The target is Regulator of ribonuclease activity A.

Target sequence: MKYDTSDLCDIYHEEVNVVEPLFSNFGGRTSFGGKITTVKCFEDNGLLFDLLEENGLGRVLVVDGGGSVRRALINAELAELALKNEWEGIVVYGAVRQVDDLAELDIGIQAMAAIPVGAADEGVGESDIRVNFGGVTFFSGDHLYADNTGIILSEDPLDIE

Starting binder sequence: VLFLLDEKERPNFLRIMRRALRQLGADSEELPRRAYEAARQRPFADRNEAIDFGEAWLAARVQ

The predicted pose of the binder on its target:
């Protein structure tokens, strides 16, 4: 599915919330969207493995990493898992690594930065909770749309087609 | 560091207040705006605390 966030903003105006422009796409899919699942984890990606093993068709994982760019939450292994399980994309308030590998995968990966240091894998964190970043509050079940211009959120799915 | 609910925060806060009001079984254009103005009068520890304040503020007035 190809989305144009500029067009969606023009059409839907106040029905969408625009995420602050803190993110860049590191994945091979430049336009993506879907129903979100939220997760909060700090420099620990163990829970992300559990979540990305689920069927991801039509879904986007929204990761509140606390804005830490000291350790990457997403690596090539996690992105390959997400692609295998048909996730549309991942949005990370935090960092990623192995970005040359990520760029080869047909999945959206929006993140703040790249850092070569990996996260812990202890499984610390919490999913399906209210998370806040980029001036926006994310609830599991909301709908996210992203492209290289930006990221937008709506409570209900937008009529794209 | 304290969280201040400024004008940049208004659209997101109002969206959440409207959602909360619907969950309470009510519909009002005025109550979300009043919740925002009330929350704007004080600082919070973070955005979640501000949201919790607004939700409680609404609940008190719908009951």
């Amino acid at each position: 599915m190809k989305y144009d966030t500029s067009d969606l903003c023009d059409i839907y105006h106040e029905e969408v919330n625009v995420v602050e422009p803190l993110f860049s796409n590191f994945g091979g899919r430049t336009s993506f969207g879907g129903k979100i699942t939220t997760v909060k984890c700090f420099e620990d990606n163990g829970l992300l493995f559990d979540l990305l093993e689920e069927n991801g068709l039509g879904r986007v994982l929204v990761v509140d990493g606390g804005g830490s760019v000291r350790r990457a939450l997403i690596n090539a292994e996690l992105a390959e898992l997400a692609l295998k399980n048909e996730w549309e994309g991942i949005v990370v308030y935090g960092a990623v690594r192995q970005v040359d590998d990520l760029a080869e995968l047909d999945i959206g990966i929006q993140a703040m930065a790249a850092i070569p240091v990996g996260a812990a894998d202890e499984g610390v964190g919490e999913s399906d909770i209210r998370v806040n970043f980029g001036g926006v509050t994310f609830f599991s079940g909301d709908h996210l749309y992203a492209d290289n211009t930006g990221i937008i959120l709506s409570e209900d799915p937008l009529d794209i087609e | 560091v304290l969280f201040l609910l400024d004008e940049k925060e208004r659209p997101n806060f109002l969206r959440i207040m409207r959602r909360a009001l619907r969950q309470l079984g009510a519909d009002s254009e005025e109550l979300p705006r009043r919740a925002y103005e009330a929350a704007r009068q004080r600082p919070f520890a973070d955005r979640n605390e501000a949201i919790d304040f607004g939700e409680a503020w609404l609940a008190a007035r719908v009951q």

All structures and mutation effects described here come from computational prediction, and none has been measured.

## Round 1: Asn12 to His

Asn12, on the binder's first helix, rests against the target's Val136 and Thr137 and hydrogen bonds to both the backbone and side chain of Thr137. Mutating it to His is predicted to be strongly deleterious, so the starting design stays. The variant cannot be placed reliably on the target. Probably the bulkier ring cannot reproduce the hydrogen bond geometry of the small amide.

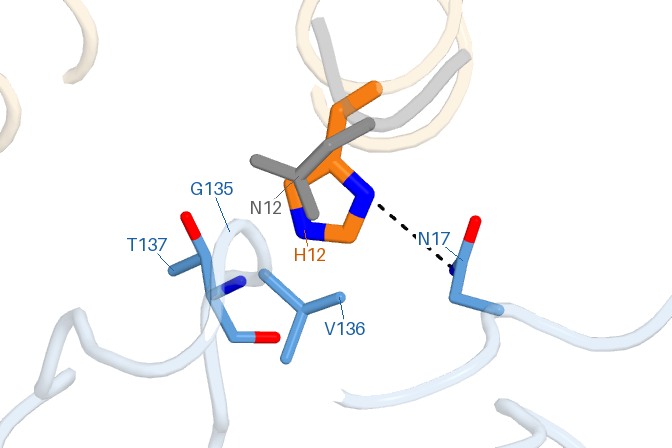
Asn12 to His, with the old side chain in gray, the new one in orange, and target residues Asn17, Gly135, Val136 and Thr137 in blue. The close-ups each come from a single predicted structure, whose polar contacts are dashed; the description keeps to bonds found in a majority of the models.

## Round 2: Asn48 to Tyr

On the binder's third helix, Asn48 hydrogen bonds to the target's Arg130 and Asn132 through its side chain, and to Arg130 through its backbone. With Tyr here, predicted binding is far weaker than for the starting design, and the mutation is dropped. No dependable bound arrangement emerges, which suggests that a large ring fits poorly against this polar patch.

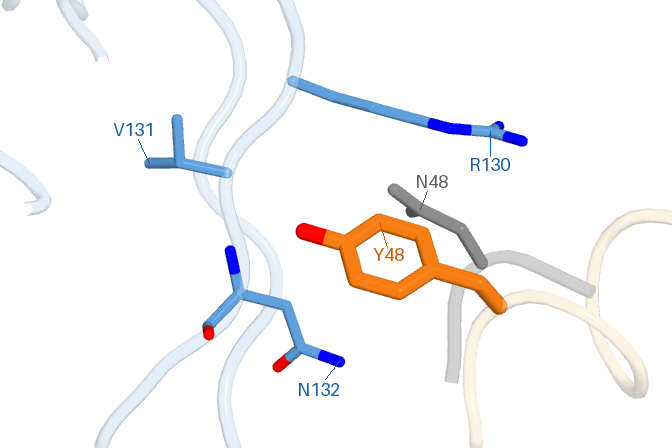
Asn48 to Tyr, beside the target's Arg130, Val131 and Asn132.

## Round 3: Asn48 to Gln

Gln keeps the amide that Asn48 offers to the target's Arg130 and Asn132, but sets it one methylene farther out. The mutation is predicted to be deleterious, though less so than Tyr, and Asn stays. The new contacts are too uncertain to describe. Reach seems to matter as well as chemistry, since a longer side chain could overshoot its partners.

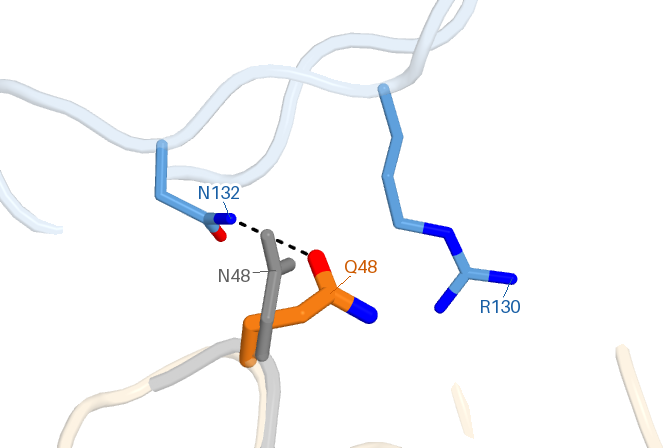
Asn48 to Gln, with target residues Arg130 and Asn132.

## Round 4: Asn48 to Phe

The same Asn48, hydrogen bonded to the target's Arg130 and Asn132, now becomes Phe. Predicted binding falls far below that of the starting design, which remains the best so far. Again the binder has no convincing placement. Phe has nearly the bulk of Tyr and no polar group, so crowding and lost hydrogen bonds are both plausible causes.

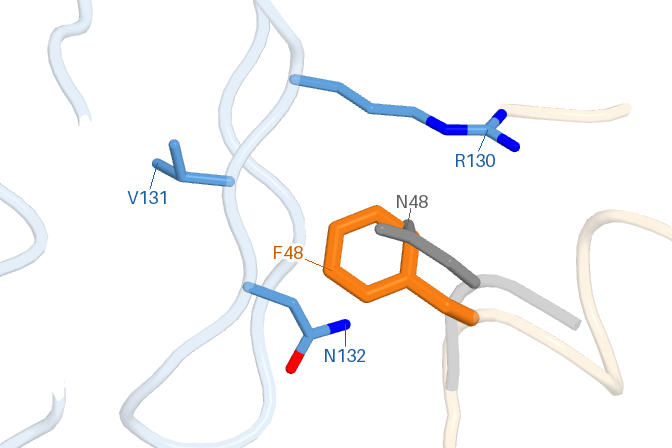
Asn48 to Phe, near Arg130, Val131 and Asn132 of the target.

## Round 5: Ile16 to Val

Ile16, on the binder's first helix, lies against the target's Thr137 and Phe139. Trimming it to Val is predicted to be beneficial, and this becomes the best design so far. Val16 touches the same residues, so the contacts alone do not explain the gain. It may be that a slightly smaller branched, hydrophobic side chain lets the helix sit more comfortably.

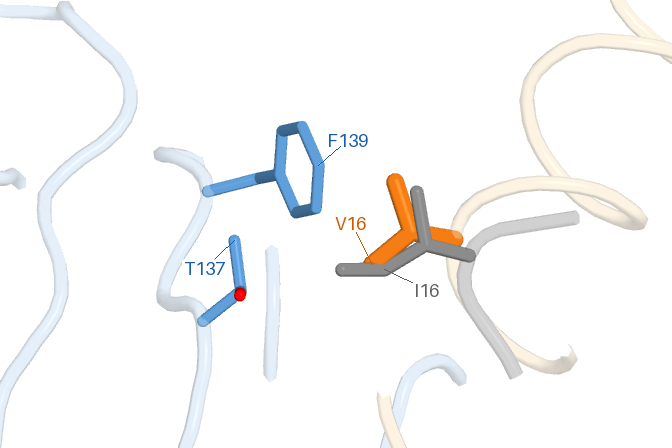
Ile16 to Val, with the target's Thr137 and Phe139.

## Round 6: Val16 to Phe

Phe replaces the newly adopted Val16 over the target's Thr137 and Phe139. Predicted binding is much weaker, so Val is kept. The modelled complex is too uncertain to show where the ring goes. An aromatic partner for Phe139 sounds attractive, but the gap between helix and target is probably too narrow for one.

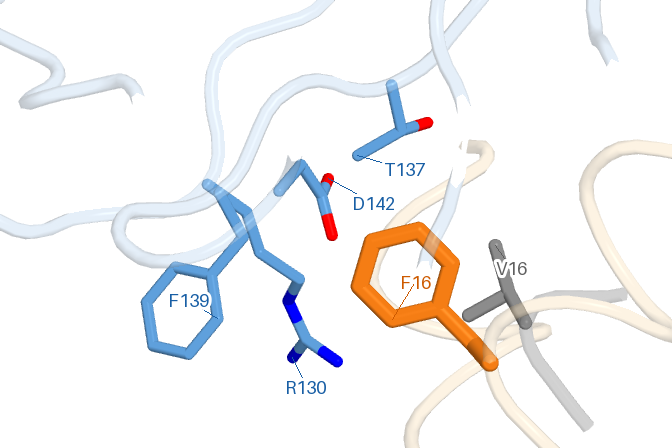
Val16 to Phe, among target residues Arg130, Thr137, Phe139 and Asp142.

## Round 7: Glu9 to Trp and Asn48 to Ser

Two binder residues change together. Glu9, on the first helix and without a lasting target contact, becomes Trp, while Asn48, the partner of the target's Arg130 and Asn132, becomes Ser. The pair is predicted to be beneficial, and both mutations carry forward.

Trp9 lies against the target's Gly135, where the absence of a side chain may leave room for a flat ring. Ser48 keeps the backbone hydrogen bond to Arg130 and a bond to Asn132, but loses the side-chain bond to Arg130. This round cannot assign the gain to either mutation.

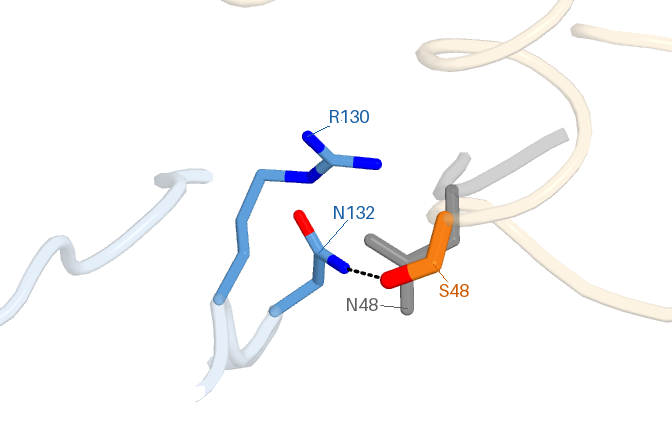
Asn48 to Ser, next to the target's Arg130 and Asn132.

## Round 8: Val16 to Met

In the updated binder, Met takes the place of Val16, which contacts the target's Thr137 and Phe139. The mutation is predicted to be highly deleterious and is discarded. There is no trustworthy complex to inspect. Since flexible Met fares as poorly as rigid Phe, this position appears to need a compact side chain, and hydrophobicity alone is not enough.

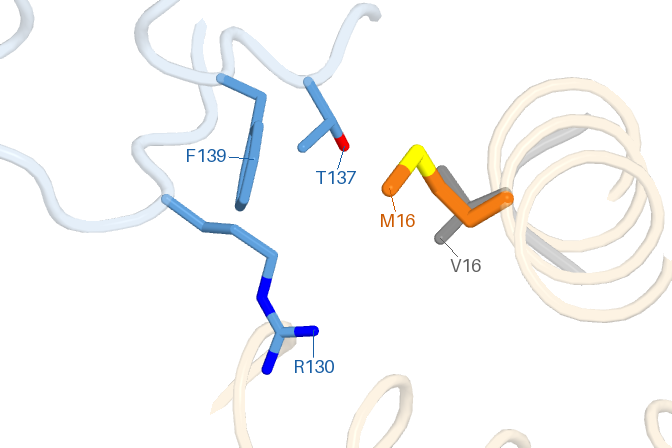
Val16 to Met, with target residues Arg130, Thr137 and Phe139.

## Round 9: Arg22 to Tyr

Arg22, farther along the binder's first helix, forms a salt bridge with the target's Glu155. Swapping it for Tyr makes predicted binding far weaker, and Arg stays. The binder's position becomes uncertain. Tyr can donate a hydrogen bond but has no positive charge, so loss of the ion pair is a likely cause.

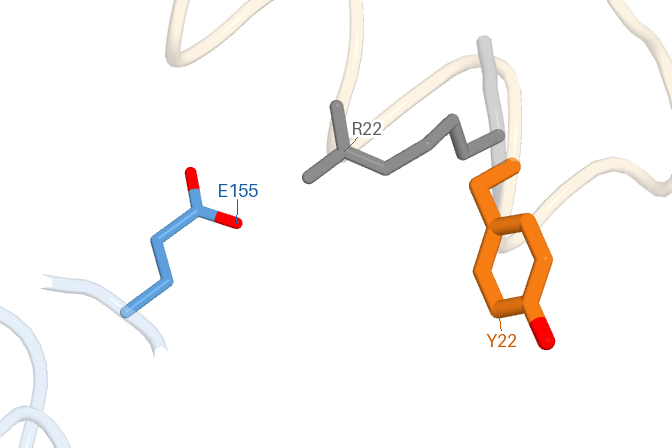
Arg22 to Tyr, with the target's Glu155.

## Round 10: Arg22 to Ser

Here small, polar Ser replaces Arg22 and its salt bridge to the target's Glu155. This too is predicted to be strongly deleterious, leaving the best design so far unchanged. No reliable contacts can be read from the variant. With a large and a small neutral residue faring alike, the missing charge is a better explanation than crowding.

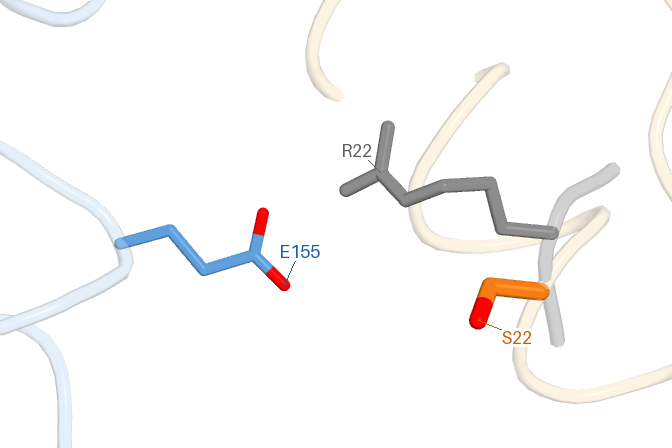
Arg22 to Ser, shown with Glu155 of the target.

## Round 11: Arg15 to Thr and Ser48 to Trp

The binder's Arg15, which leans on the target's Asn17 and hydrogen bonds to it and to the Thr137 backbone, becomes Thr. At the same time Ser48, bonded to the target's Arg130 and Asn132, becomes Trp. Predicted binding is much weaker, and neither mutation is kept.

The variant finds no well-defined place on the target. Thr is probably too short to reach the partners of Arg15, and Trp recalls the earlier aromatics at position 48, but their separate effects are unknown.

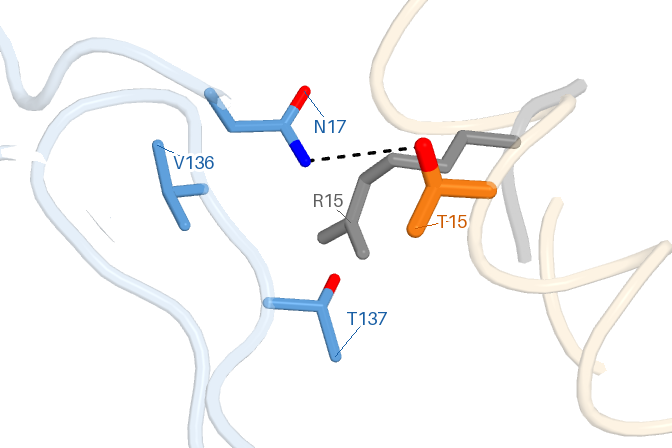
Arg15 to Thr, near target residues Asn17, Val136 and Thr137.

## Round 12: Leu5 to Val

Leu5 sits in a binder loop and has no consistent contact with the target. Changing it to Val is predicted to be beneficial, giving a new best design so far. Val5 makes no regular contact either, so the interface offers no explanation. An indirect effect on the loop or the neighboring helix is possible.

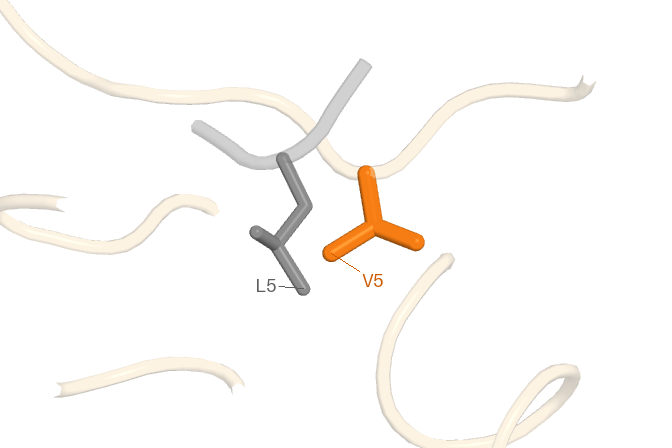
Leu5 to Val, with no target residue close enough to be drawn.

## Round 13: Arg19 to Pro

Arg19, on the binder's first helix, lies along the target's Phe139 and Glu155 and forms salt bridges with Asp142 and Glu155. Pro at this position is predicted to be severely deleterious and is not adopted. The variant has no credible bound position. Pro removes both charge and reach, and because it lacks a backbone NH it may also distort the helix.

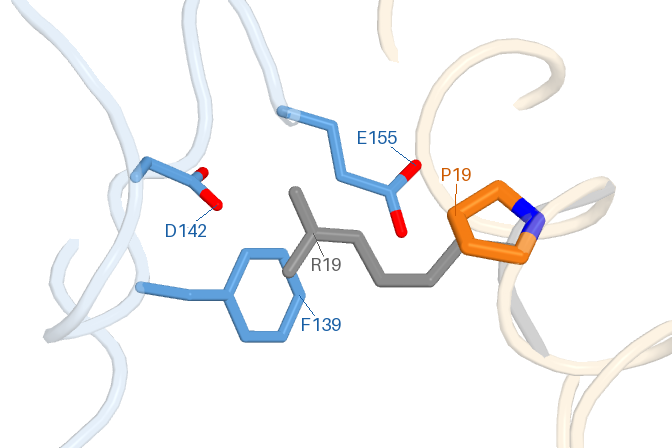
Arg19 to Pro, with the variant laid onto the earlier design's pose beside the target's Phe139, Asp142 and Glu155.

## Round 14: Ser48 to Asn

In the best design so far, Ser48 now hydrogen bonds only to the target's Arg130, using its backbone and side chain. Returning it to Asn gives stronger predicted binding, and the mutation carries forward.

Asn48 keeps those bonds, adds others to the Arg130 backbone and to Asn132, and nestles against Arg130. Its amide seems to be just long enough to bridge these target residues. This hints that Trp9 drove the gain in round 7, although that mutation is never tested alone.

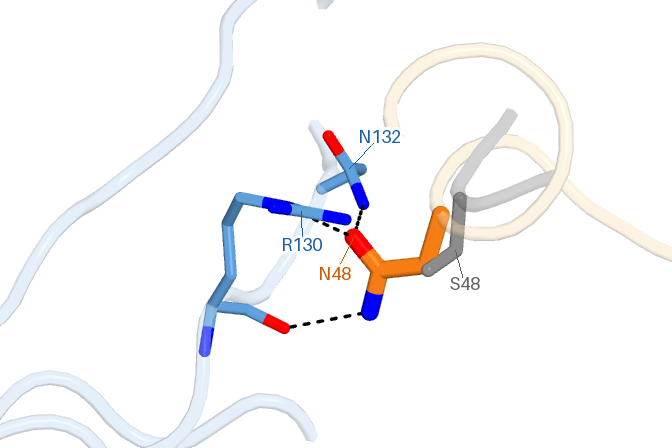
Ser48 to Asn, with target residues Arg130 and Asn132.

## Round 15: Arg19 to Ser

The binder's Arg19 now contacts the target's Phe139 and Glu155 and has a salt bridge to Asp142. With Ser in its place, predicted binding is far weaker, so Arg remains. Ser19 hydrogen bonds to Glu155 but loses Phe139 and Asp142. Ser distorts a helix much less than Pro, so the result suggests that the long, charged side chain itself matters.

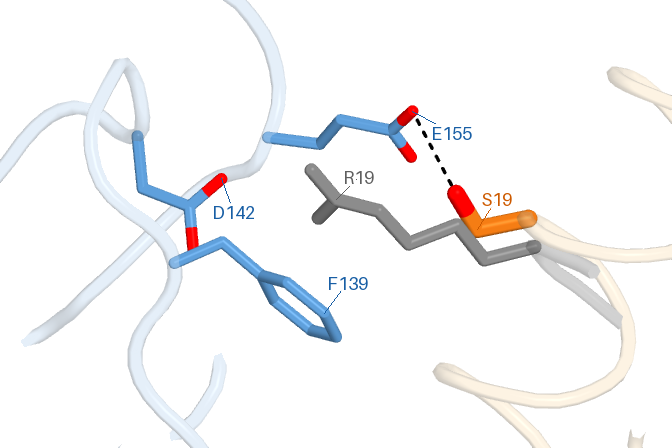
Arg19 to Ser, near the target's Phe139, Asp142 and Glu155.

## Round 16: Arg19 to Lys

Lys preserves the positive charge of Arg19, which pairs with the target's Asp142 and rests on Phe139 and Glu155. The mutation is predicted to be deleterious, though less so than Ser, and Arg is retained. Lys19 still touches Phe139, but its salt bridge goes to Glu155 instead of Asp142. The broad guanidinium group of Arg probably spans this acidic patch better than a single amine can.

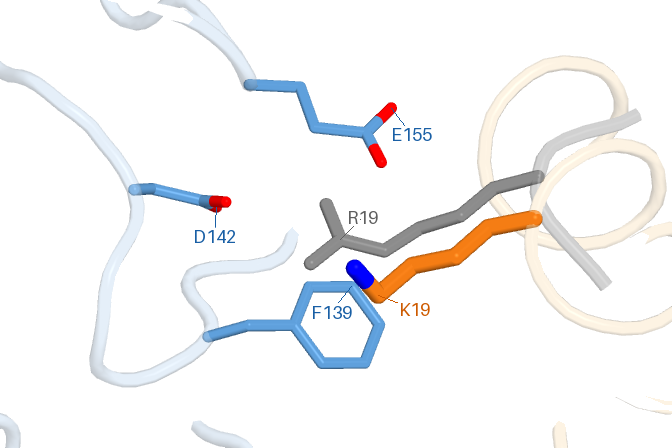
Arg19 to Lys, with target residues Phe139, Asp142 and Glu155.

## The best design and what the target favors

The best design overall comes from round 14: VLFLVDEKWRPNFLRVMRRALRQLGADSEELPRRAYEAARQRPFADRNEAIDFGEAWLAARVQ

It differs from the start by Leu5 to Val, Glu9 to Trp and Ile16 to Val. Its predicted binding is far stronger, and its interface is modelled with confidence.

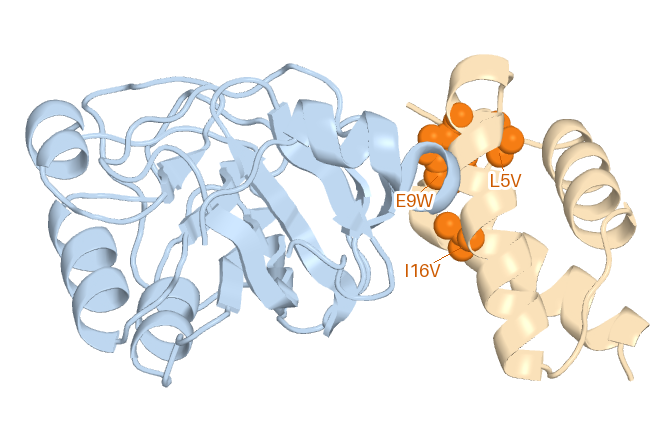
The whole final complex, with the target in pale blue, the binder in pale orange, and the side chains that differ from the start as orange spheres.

The predictions favor compact binder side chains along the target's stretch from Arg130 to Phe139. Asn12 bonds to Thr137, Val16 sits on Thr137 and Phe139, and Asn48 bridges Arg130 and Asn132. There is room for a large ring at binder position 9, over the target's Gly135, and Val is preferred to Leu at position 5 for reasons the contacts do not show.

They also favor long, positive side chains facing the target's acidic residues, with Arg19 at Asp142 and Arg22 at Glu155. Other modelled contacts are not tested individually: binder Lys8 with target Glu20, Arg15 with Asn17 and Thr137, Arg47 with Asn132, and Ile51, Asp52 and Glu55 around Arg130.

The predictions argue against His at binder position 12, Phe or Met at 16, aromatics or the longer Gln at 48, and giving up Arg at 19 or 22, even for Lys at 19.